Designing a helical minibinder against a bacterial DUF4435 domain-containing protein

The surface covered on this target, a bacterial DUF4435 domain-containing protein, spans several strands, their neighbouring loops and part of a helix. Tyrosines, a methionine and a glutamate sit on the strands, while the loops carry leucines and several aspartates. Every structure and binding outcome described here was computed, and none was measured.

Target sequence: MKYHIEDLRDQLHNHNWIVLKESEGNDLDISEYWTIRHRYQPNKTCTLVFEGMDDLEVLPIEKSYACFLSEEPTISLYFSKSIKLWKRDLNTFILNLNSFIIY

The binder had 73 residues, arranged as two helices joined by a loop.

Starting sequence: MSEEERKEILERLKIIYERAKQKEKRMSALFKRKLAAAEDEEEKDVVKEAREKFEGFMKKFLKRIEEAIKKYS

Predicted structure:
């Protein structure tokens, strides 16, 4: 759970993504919004939406279960408890983000 | 509560409900892709368990939102 967010931050950083702002969610099912920008695309920002809810209660980001790119929601990442699936899914997510912003 | 406050809450609930329906569609497609890409039965079981938990969770959430929409209507 907490390591998912830390890994995501590290992978974003390692692939030249900058987290500009971390905003609190303002709905029942959104834990946080991250405004991100690619270092080499300075005039383009996009938003990661972190999903976390339990019985009409928004969950902190550490308890979120997934995130997706607001601008292209098919670019999404499930926070798997399987280490193998997580590492593969995270890598795929980062590659898809890079493809989205560069092209 | 004022009529304006009630209308604002109702509109917000409807937005949350529609977003939740879109979330179901997106997550269903994600789980389908994960099942198709699973390399062995262990991976399939992990994905199926996650899908079942999510579906149960969403059913409960949607029911509560539907009830709230009726209340504020």
């Amino acid at each position: 759970m907490k390591y998912h967010i830390e890994d995501l931050r590290d992978q974003l950083h390692n692939h030249n993504w900058i987290v500009l702002k971390e905003s609190e969610g303002n709905d029942l099912d959104i834990s946080e919004y991250w405004t991100i920008r690619h270092r080499y695309q300075p005039n383009k920002t996009c938003t990661l939406v972190f999903e976390g809810m339990d019985d009409l209660e928004v969950l902190p980001i550490e308890k979120s279960y997934a995130c997706f790119l607001s601008e292209e929601p098919t670019i999404s990442l499930y926070f798997s408890k399987s280490i193998k699936l997580w590492k593969r899914d995270l890598n795929t997510f980062i590659l898809n983000l890079n493809s989205f912003i560069i092209y | 509560m004022s009529e304006e406050e009630r209308k604002e809450i109702l509109e917000r609930l409807k937005i949350i409900y529609e977003r939740a329906k879109q979330k179901e569609k997106r997550m269903s497609a994600l789980f389908k892709r994960k099942l198709a890409a699973a390399e062995d039965e262990e991976e399939k079981d992990v994905v199926k368990e996650a899908r079942e938990k999510f579906e149960g969770f969403m059913k409960k959430f949607l029911k509560r939102i539907e009830e709230a929409i009726k209340k504020y209507s």

A script chose the substitutions, all of them in the binder. Each variant was made from the working design, meaning the best one so far, and compared with it.

1. The binder with threonine in place of Leu30, in the first helix, was a weaker predicted hit than the starting design. Neither could be placed reliably on the target, so no contact explained the drop. Leucine stayed.

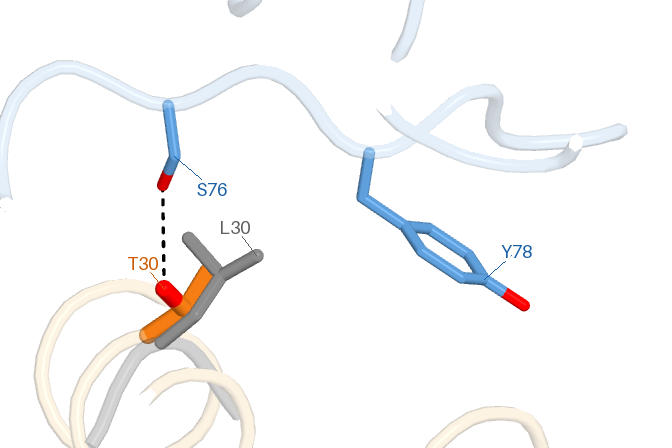
Threonine in place of Leu30 near target Ser76 and Tyr78, with the old side chain gray, the new one orange and target residues blue. Each close-up shows one of several predicted models, with close polar atoms joined by dashes; the text goes by what most predictions agree on, which may be fewer bonds.

2. Tryptophan in place of Glu39, in the connecting loop, gave a looser predicted binder. The model again found no convincing binding position, leaving the cause unclear, and the substitution was dropped.

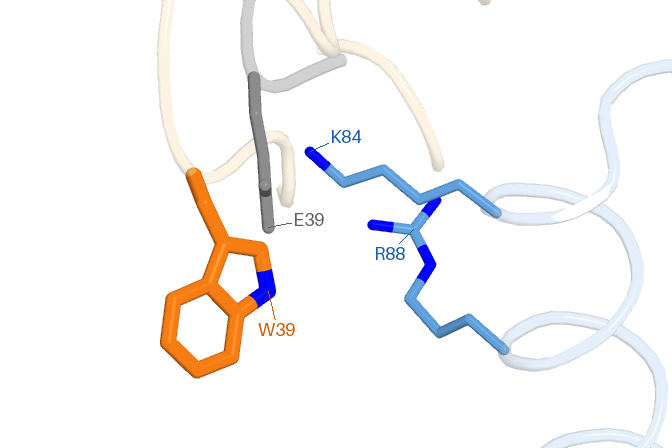
Tryptophan in place of Glu39, with target Lys84 and Arg88.

3. Phenylalanine in place of Glu43, in the second helix, hindered predicted binding. An aromatic ring replaced a charge, but both complexes were too uncertain to interpret. The starting design was kept.

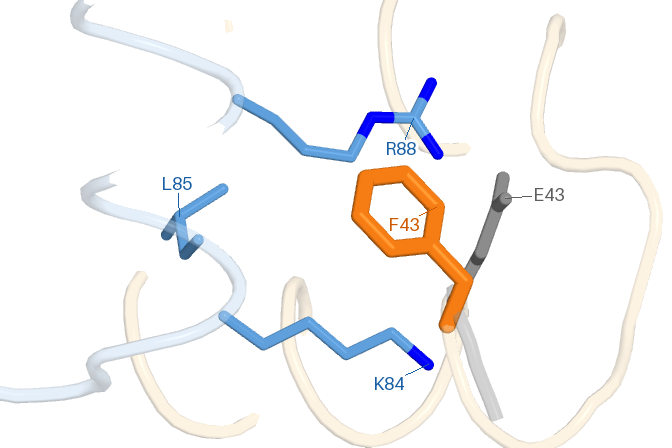
Phenylalanine in place of Glu43, with the old binder laid onto the new pose beside target Lys84, Leu85 and Arg88.

4. With tryptophan in place of Ile65, late in the second helix, computed recognition of the target was about the same. The extra bulk did not settle where the binder sat, and isoleucine remained.

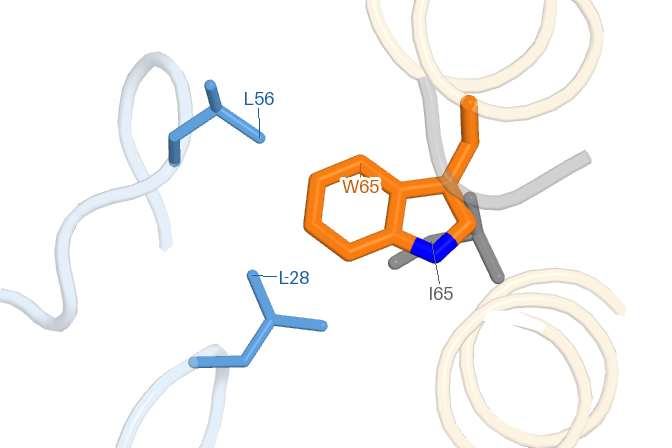
Tryptophan in place of Ile65, with target Leu28 and Leu56.

5. The binder with glutamate in place of Ala50, in the second helix, was a far stronger predicted hit. It now had a well-defined position, with Glu50 resting against target Tyr78 and Ser80 and hydrogen-bonding to Ser80 and the backbone of Lys81. Alanine's methyl group can neither reach as far nor accept hydrogen bonds, so the carboxylate probably supplied a missing anchor. This became the working design.

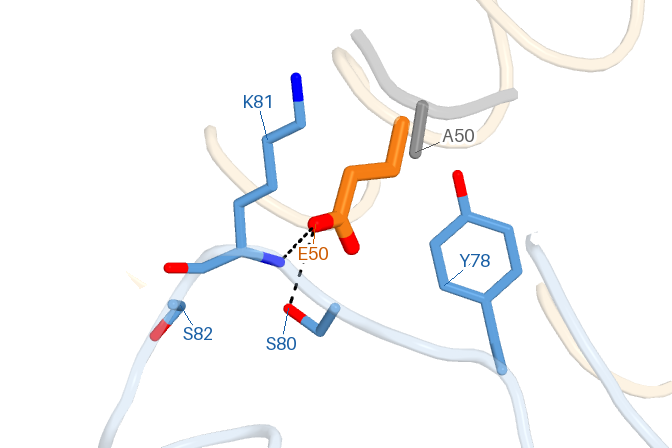
Glutamate in place of Ala50, with target Tyr78, Ser80, Lys81 and Ser82.

6. Leucine in place of Lys34, in the first helix, gave a binder predicted to be about as tight as the working design. A salt bridge to target Asp89 gave way to packing against that residue and Tyr78. Among other shifts, binder Arg33 gained hydrogen bonds to target Ser76, while binder Arg19 lost its hold on target Asp27. Gains and losses may have cancelled, and lysine was kept.

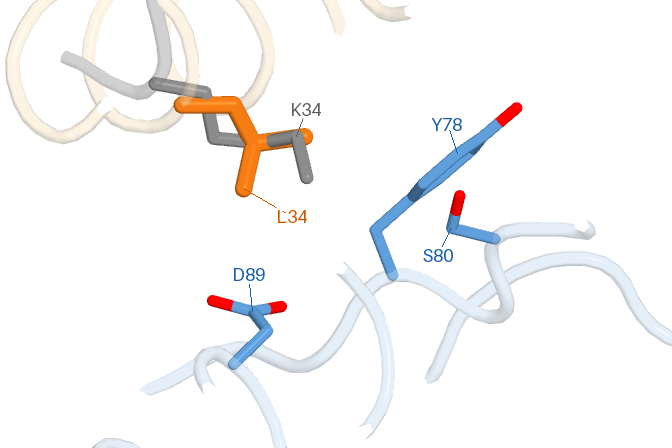
Leucine in place of Lys34, with target Tyr78, Ser80 and Asp89.

7. Histidine in place of Lys60 and methionine in place of Arg64, both in the second helix, were together neutral for predicted binding. Methionine lay against target Asp55 and Leu56 but lacked arginine's salt bridge to Asp55. Histidine hydrogen-bonded to that aspartate, which lysine had only grazed, perhaps compensating. Neither was carried forward.

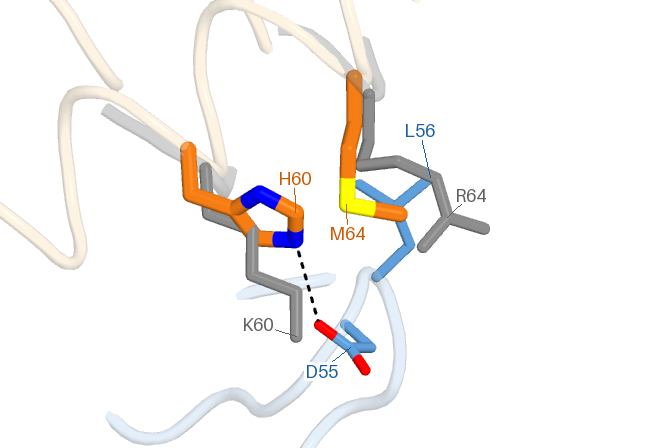
Histidine in place of Lys60 and methionine in place of Arg64, with target Asp55 and Leu56.

8. With arginine in place of Lys23 and valine in place of Leu30, both in the first helix, modelled recognition was essentially unchanged. Arginine kept the salt bridges to target Asp29 and Glu51 and added packing against Asp29, though the hydrogen bond to target Tyr65 disappeared. The shorter valine lost leucine's contact with target Tyr78 and only brushed Ser76. This variant alone could not separate the two effects, and the pair was set aside.

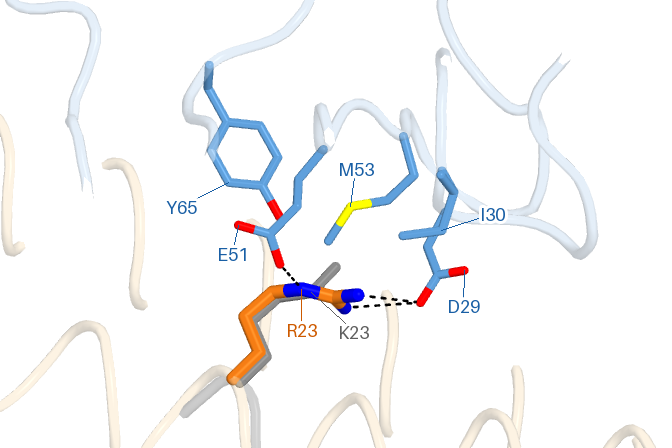
Arginine in place of Lys23, with target Asp29, Glu51 and Tyr65 among the residues drawn.

9. The binder with phenylalanine in place of Glu50 was a far weaker predicted hit, and its placement became uncertain again. The ring could not reproduce glutamate's hydrogen bonds to target Ser80 and the Lys81 backbone. Since alanine had also fared poorly, this site appeared to need polar bonding more than bulk. Glutamate stayed.

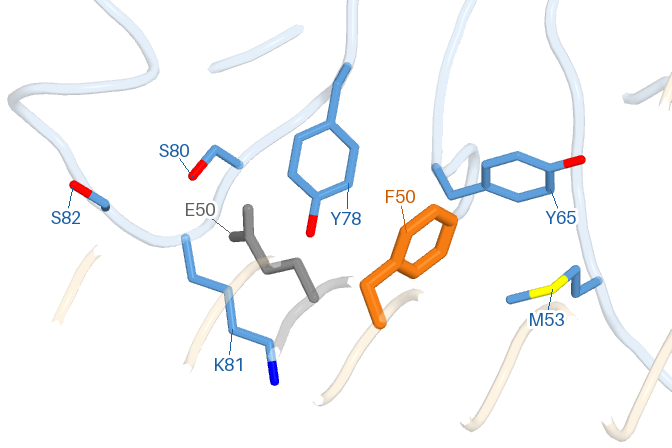
Phenylalanine in place of Glu50, with target residues including Tyr78, Ser80 and Lys81.

10. Arginine in place of Lys23, combined with asparagine in place of Met27 one turn along the helix, gave a looser predicted binder. Position 23 kept both salt bridges, but asparagine scarcely reached target Glu51 and gave up methionine's packing against target Tyr78. Binder Phe54 and Phe61 also lost contact with target Tyr65 and Leu28, respectively. Reduced nonpolar contact was a plausible cause, and the pair was dropped.

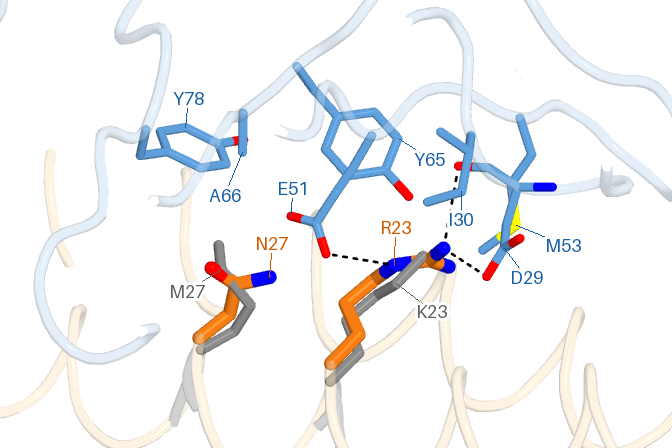
Arginine in place of Lys23 and asparagine in place of Met27, with target residues including Asp29, Glu51, Tyr65 and Tyr78.

11. Methionine in place of Val47, in the second helix, hindered predicted binding. It settled against target Leu85, which valine had hardly reached, so the contacts did not explain the loss. Valine was retained.

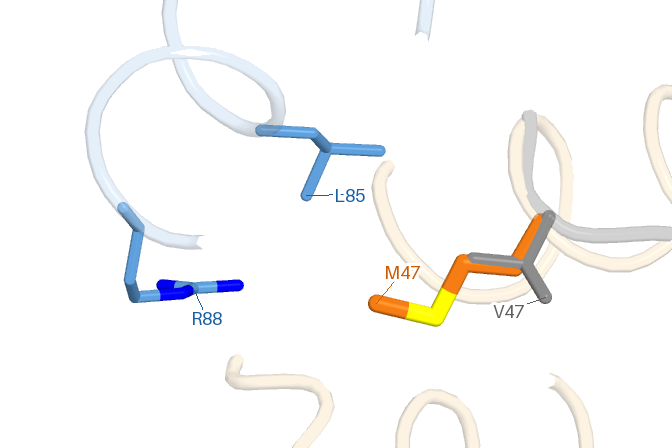
Methionine in place of Val47, with target Leu85 and Arg88.

12. With arginine in place of Lys23 on its own, predicted recognition was better. Arginine preserved the salt bridges to target Asp29 and Glu51 and the hydrogen bond to Tyr65, while adding packing against Asp29. Binder Leu30 also gained contact with target Ser76. The broad guanidinium group may have spanned the two acids better than lysine's amine. This became the working design, and it suggested that Val30 and Asn27 had each masked arginine's benefit in variants 8 and 10.

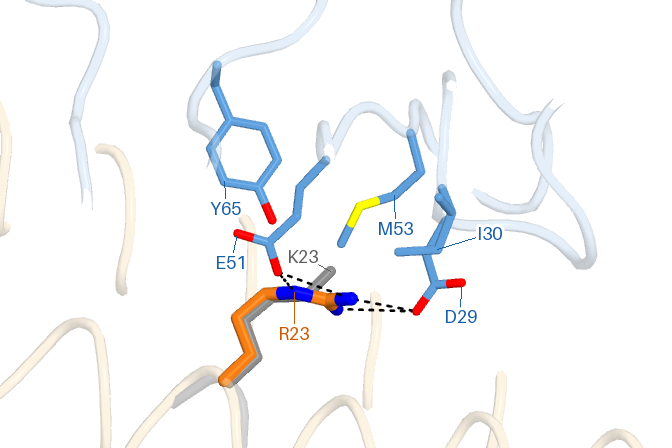
Arginine in place of Lys23, with target Asp29, Ile30, Glu51, Met53 and Tyr65.

13. The binder with glutamate in place of Arg23 and phenylalanine in place of Leu30 was a far weaker predicted hit. Glutamate still hydrogen-bonded to target Tyr65, but it lost both salt bridges and put a negative charge beside target Glu51. Phenylalanine kept contact with target Tyr78 but not Ser76. Charge reversal seemed the likelier problem, although it was not tested alone. Both were discarded.

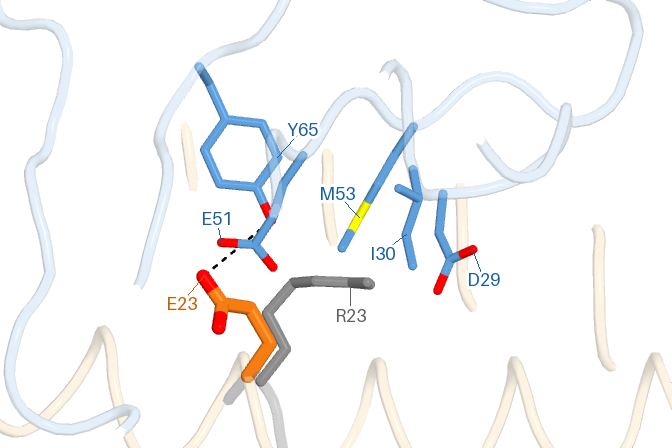
Glutamate in place of Arg23, with target residues including Asp29, Glu51, Met53 and Tyr65.

14. Arginine in place of Glu8, early in the first helix, together with threonine in place of Leu30 gave a much looser predicted binder. Position 8 had no lasting contact with the target in either form. Threonine, smaller and more polar than leucine, lost target Tyr78 and only skimmed Ser76, while binder Arg33 lost its hydrogen bond to the backbone of target Thr74. A cost from threonine would agree with variant 1, but an indirect effect of Arg8 remained possible. Neither was kept.

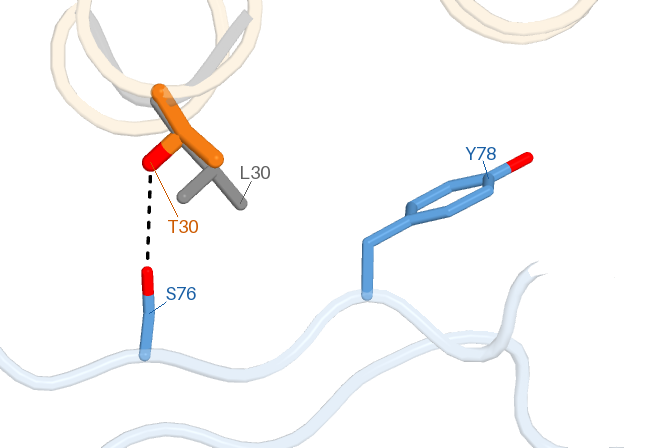
Threonine in place of Leu30, with target Ser76 and Tyr78.

15. Lysine in place of Leu30 and histidine in place of Phe61, one in each helix, greatly hindered predicted binding. Lysine traded packing against target Ser76 and Tyr78 for a hydrogen bond to the Ser76 backbone. Histidine held on to target Met53 but lost Leu56, and the salt bridge from binder Arg64 to target Asp55 was among the other losses. Making two hydrophobic contact points polar probably did the damage, in unknown shares, and the working design stood.

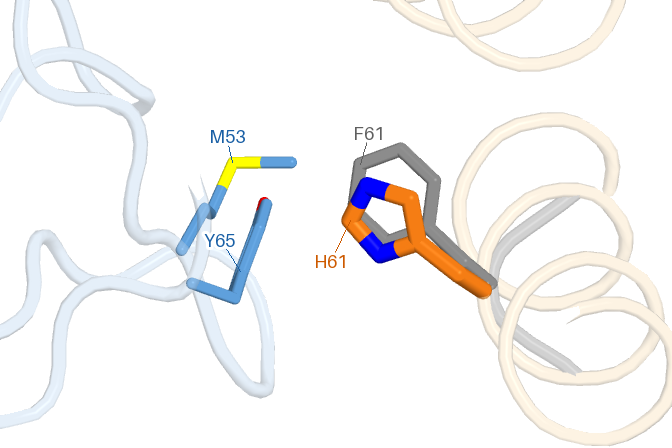
Histidine in place of Phe61, with the old binder laid onto the new pose beside target Met53 and Tyr65.

16. With methionine in place of both Leu35 and Ala37, near the end of the first helix, computed recognition was about the same. Position 35 made no consistent contact before or after, and position 37 still only grazed target Arg88. Both seemed too peripheral to matter much, and neither substitution was adopted.

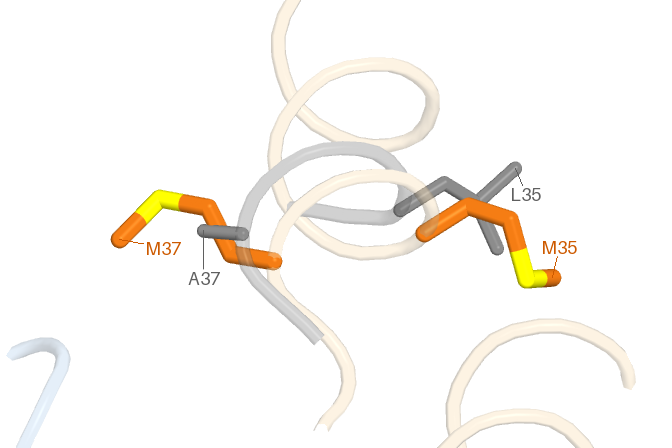
Methionine in place of Leu35 and Ala37, with no target residue close enough to be drawn.

17. The binder with methionine in place of Asp40, in the loop, and serine in place of Met58, in the second helix, was a stronger predicted hit. The old residues had made glancing contact with target Lys84 and Met53, respectively, and neither replacement engaged the target steadily. Binder Phe61 gained packing against target Asp29, while binder Glu39 lost target Lys84 and Arg88, and binder Leu30 lost target Ser76. These contacts did not readily explain the gain, and neither substitution could be credited alone. Both were carried forward.

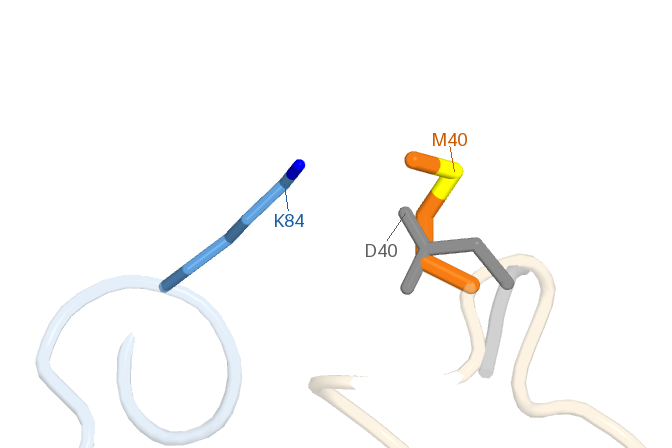
Methionine in place of Asp40, with target Lys84.

The best design overall was variant 17, carrying Arg23, Met40, Glu50 and Ser58. Its predicted binding was far better than that of the starting design, and its interface was modelled with confidence.

Final sequence: MSEEERKEILERLKIIYERAKQREKRMSALFKRKLAAAEMEEEKDVVKEEREKFEGFSKKFLKRIEEAIKKYS

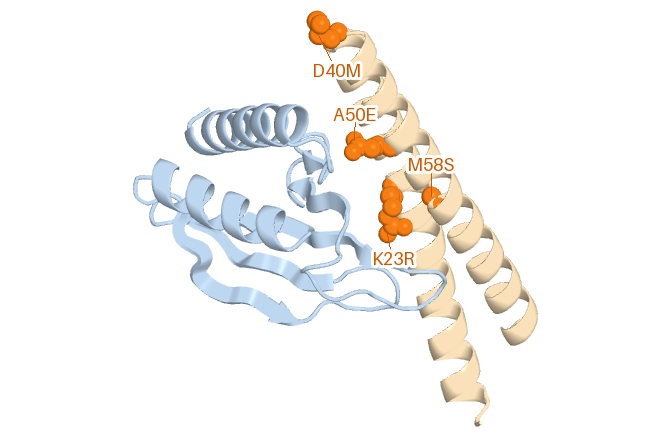
The whole final complex, with the target pale blue, the binder pale orange and side chains that differ from the start shown as orange spheres.

For this target, the predictions favored two polar anchors on the binder. One was glutamate at position 50, hydrogen-bonded to target Ser80 and the Lys81 backbone. The other was a positive residue at position 23, preferably arginine, paired with target Asp29 and Glu51. Around them, the predictions favored keeping the binder's hydrophobic Met27 against target Tyr78 and its Phe61 against target Leu28, Met53 and Leu56, though that evidence came from paired substitutions. Binder Leu30 was not among the final model's main contacts, yet no variant that replaced it improved on the working design.

The final model also had binder Arg12, Arg19, Arg26, Lys34 and Arg64 forming salt bridges with the target's acids, and binder Phe31, Phe54 and Phe57 covering its tyrosines. Of these, only Lys34 and Arg64 were varied, and both tolerated replacement. The predictions argued against alanine or phenylalanine at binder position 50 and methionine at 47, and, less directly, against an acid at 23 or shorter or more polar side chains at 27, 30 and 61.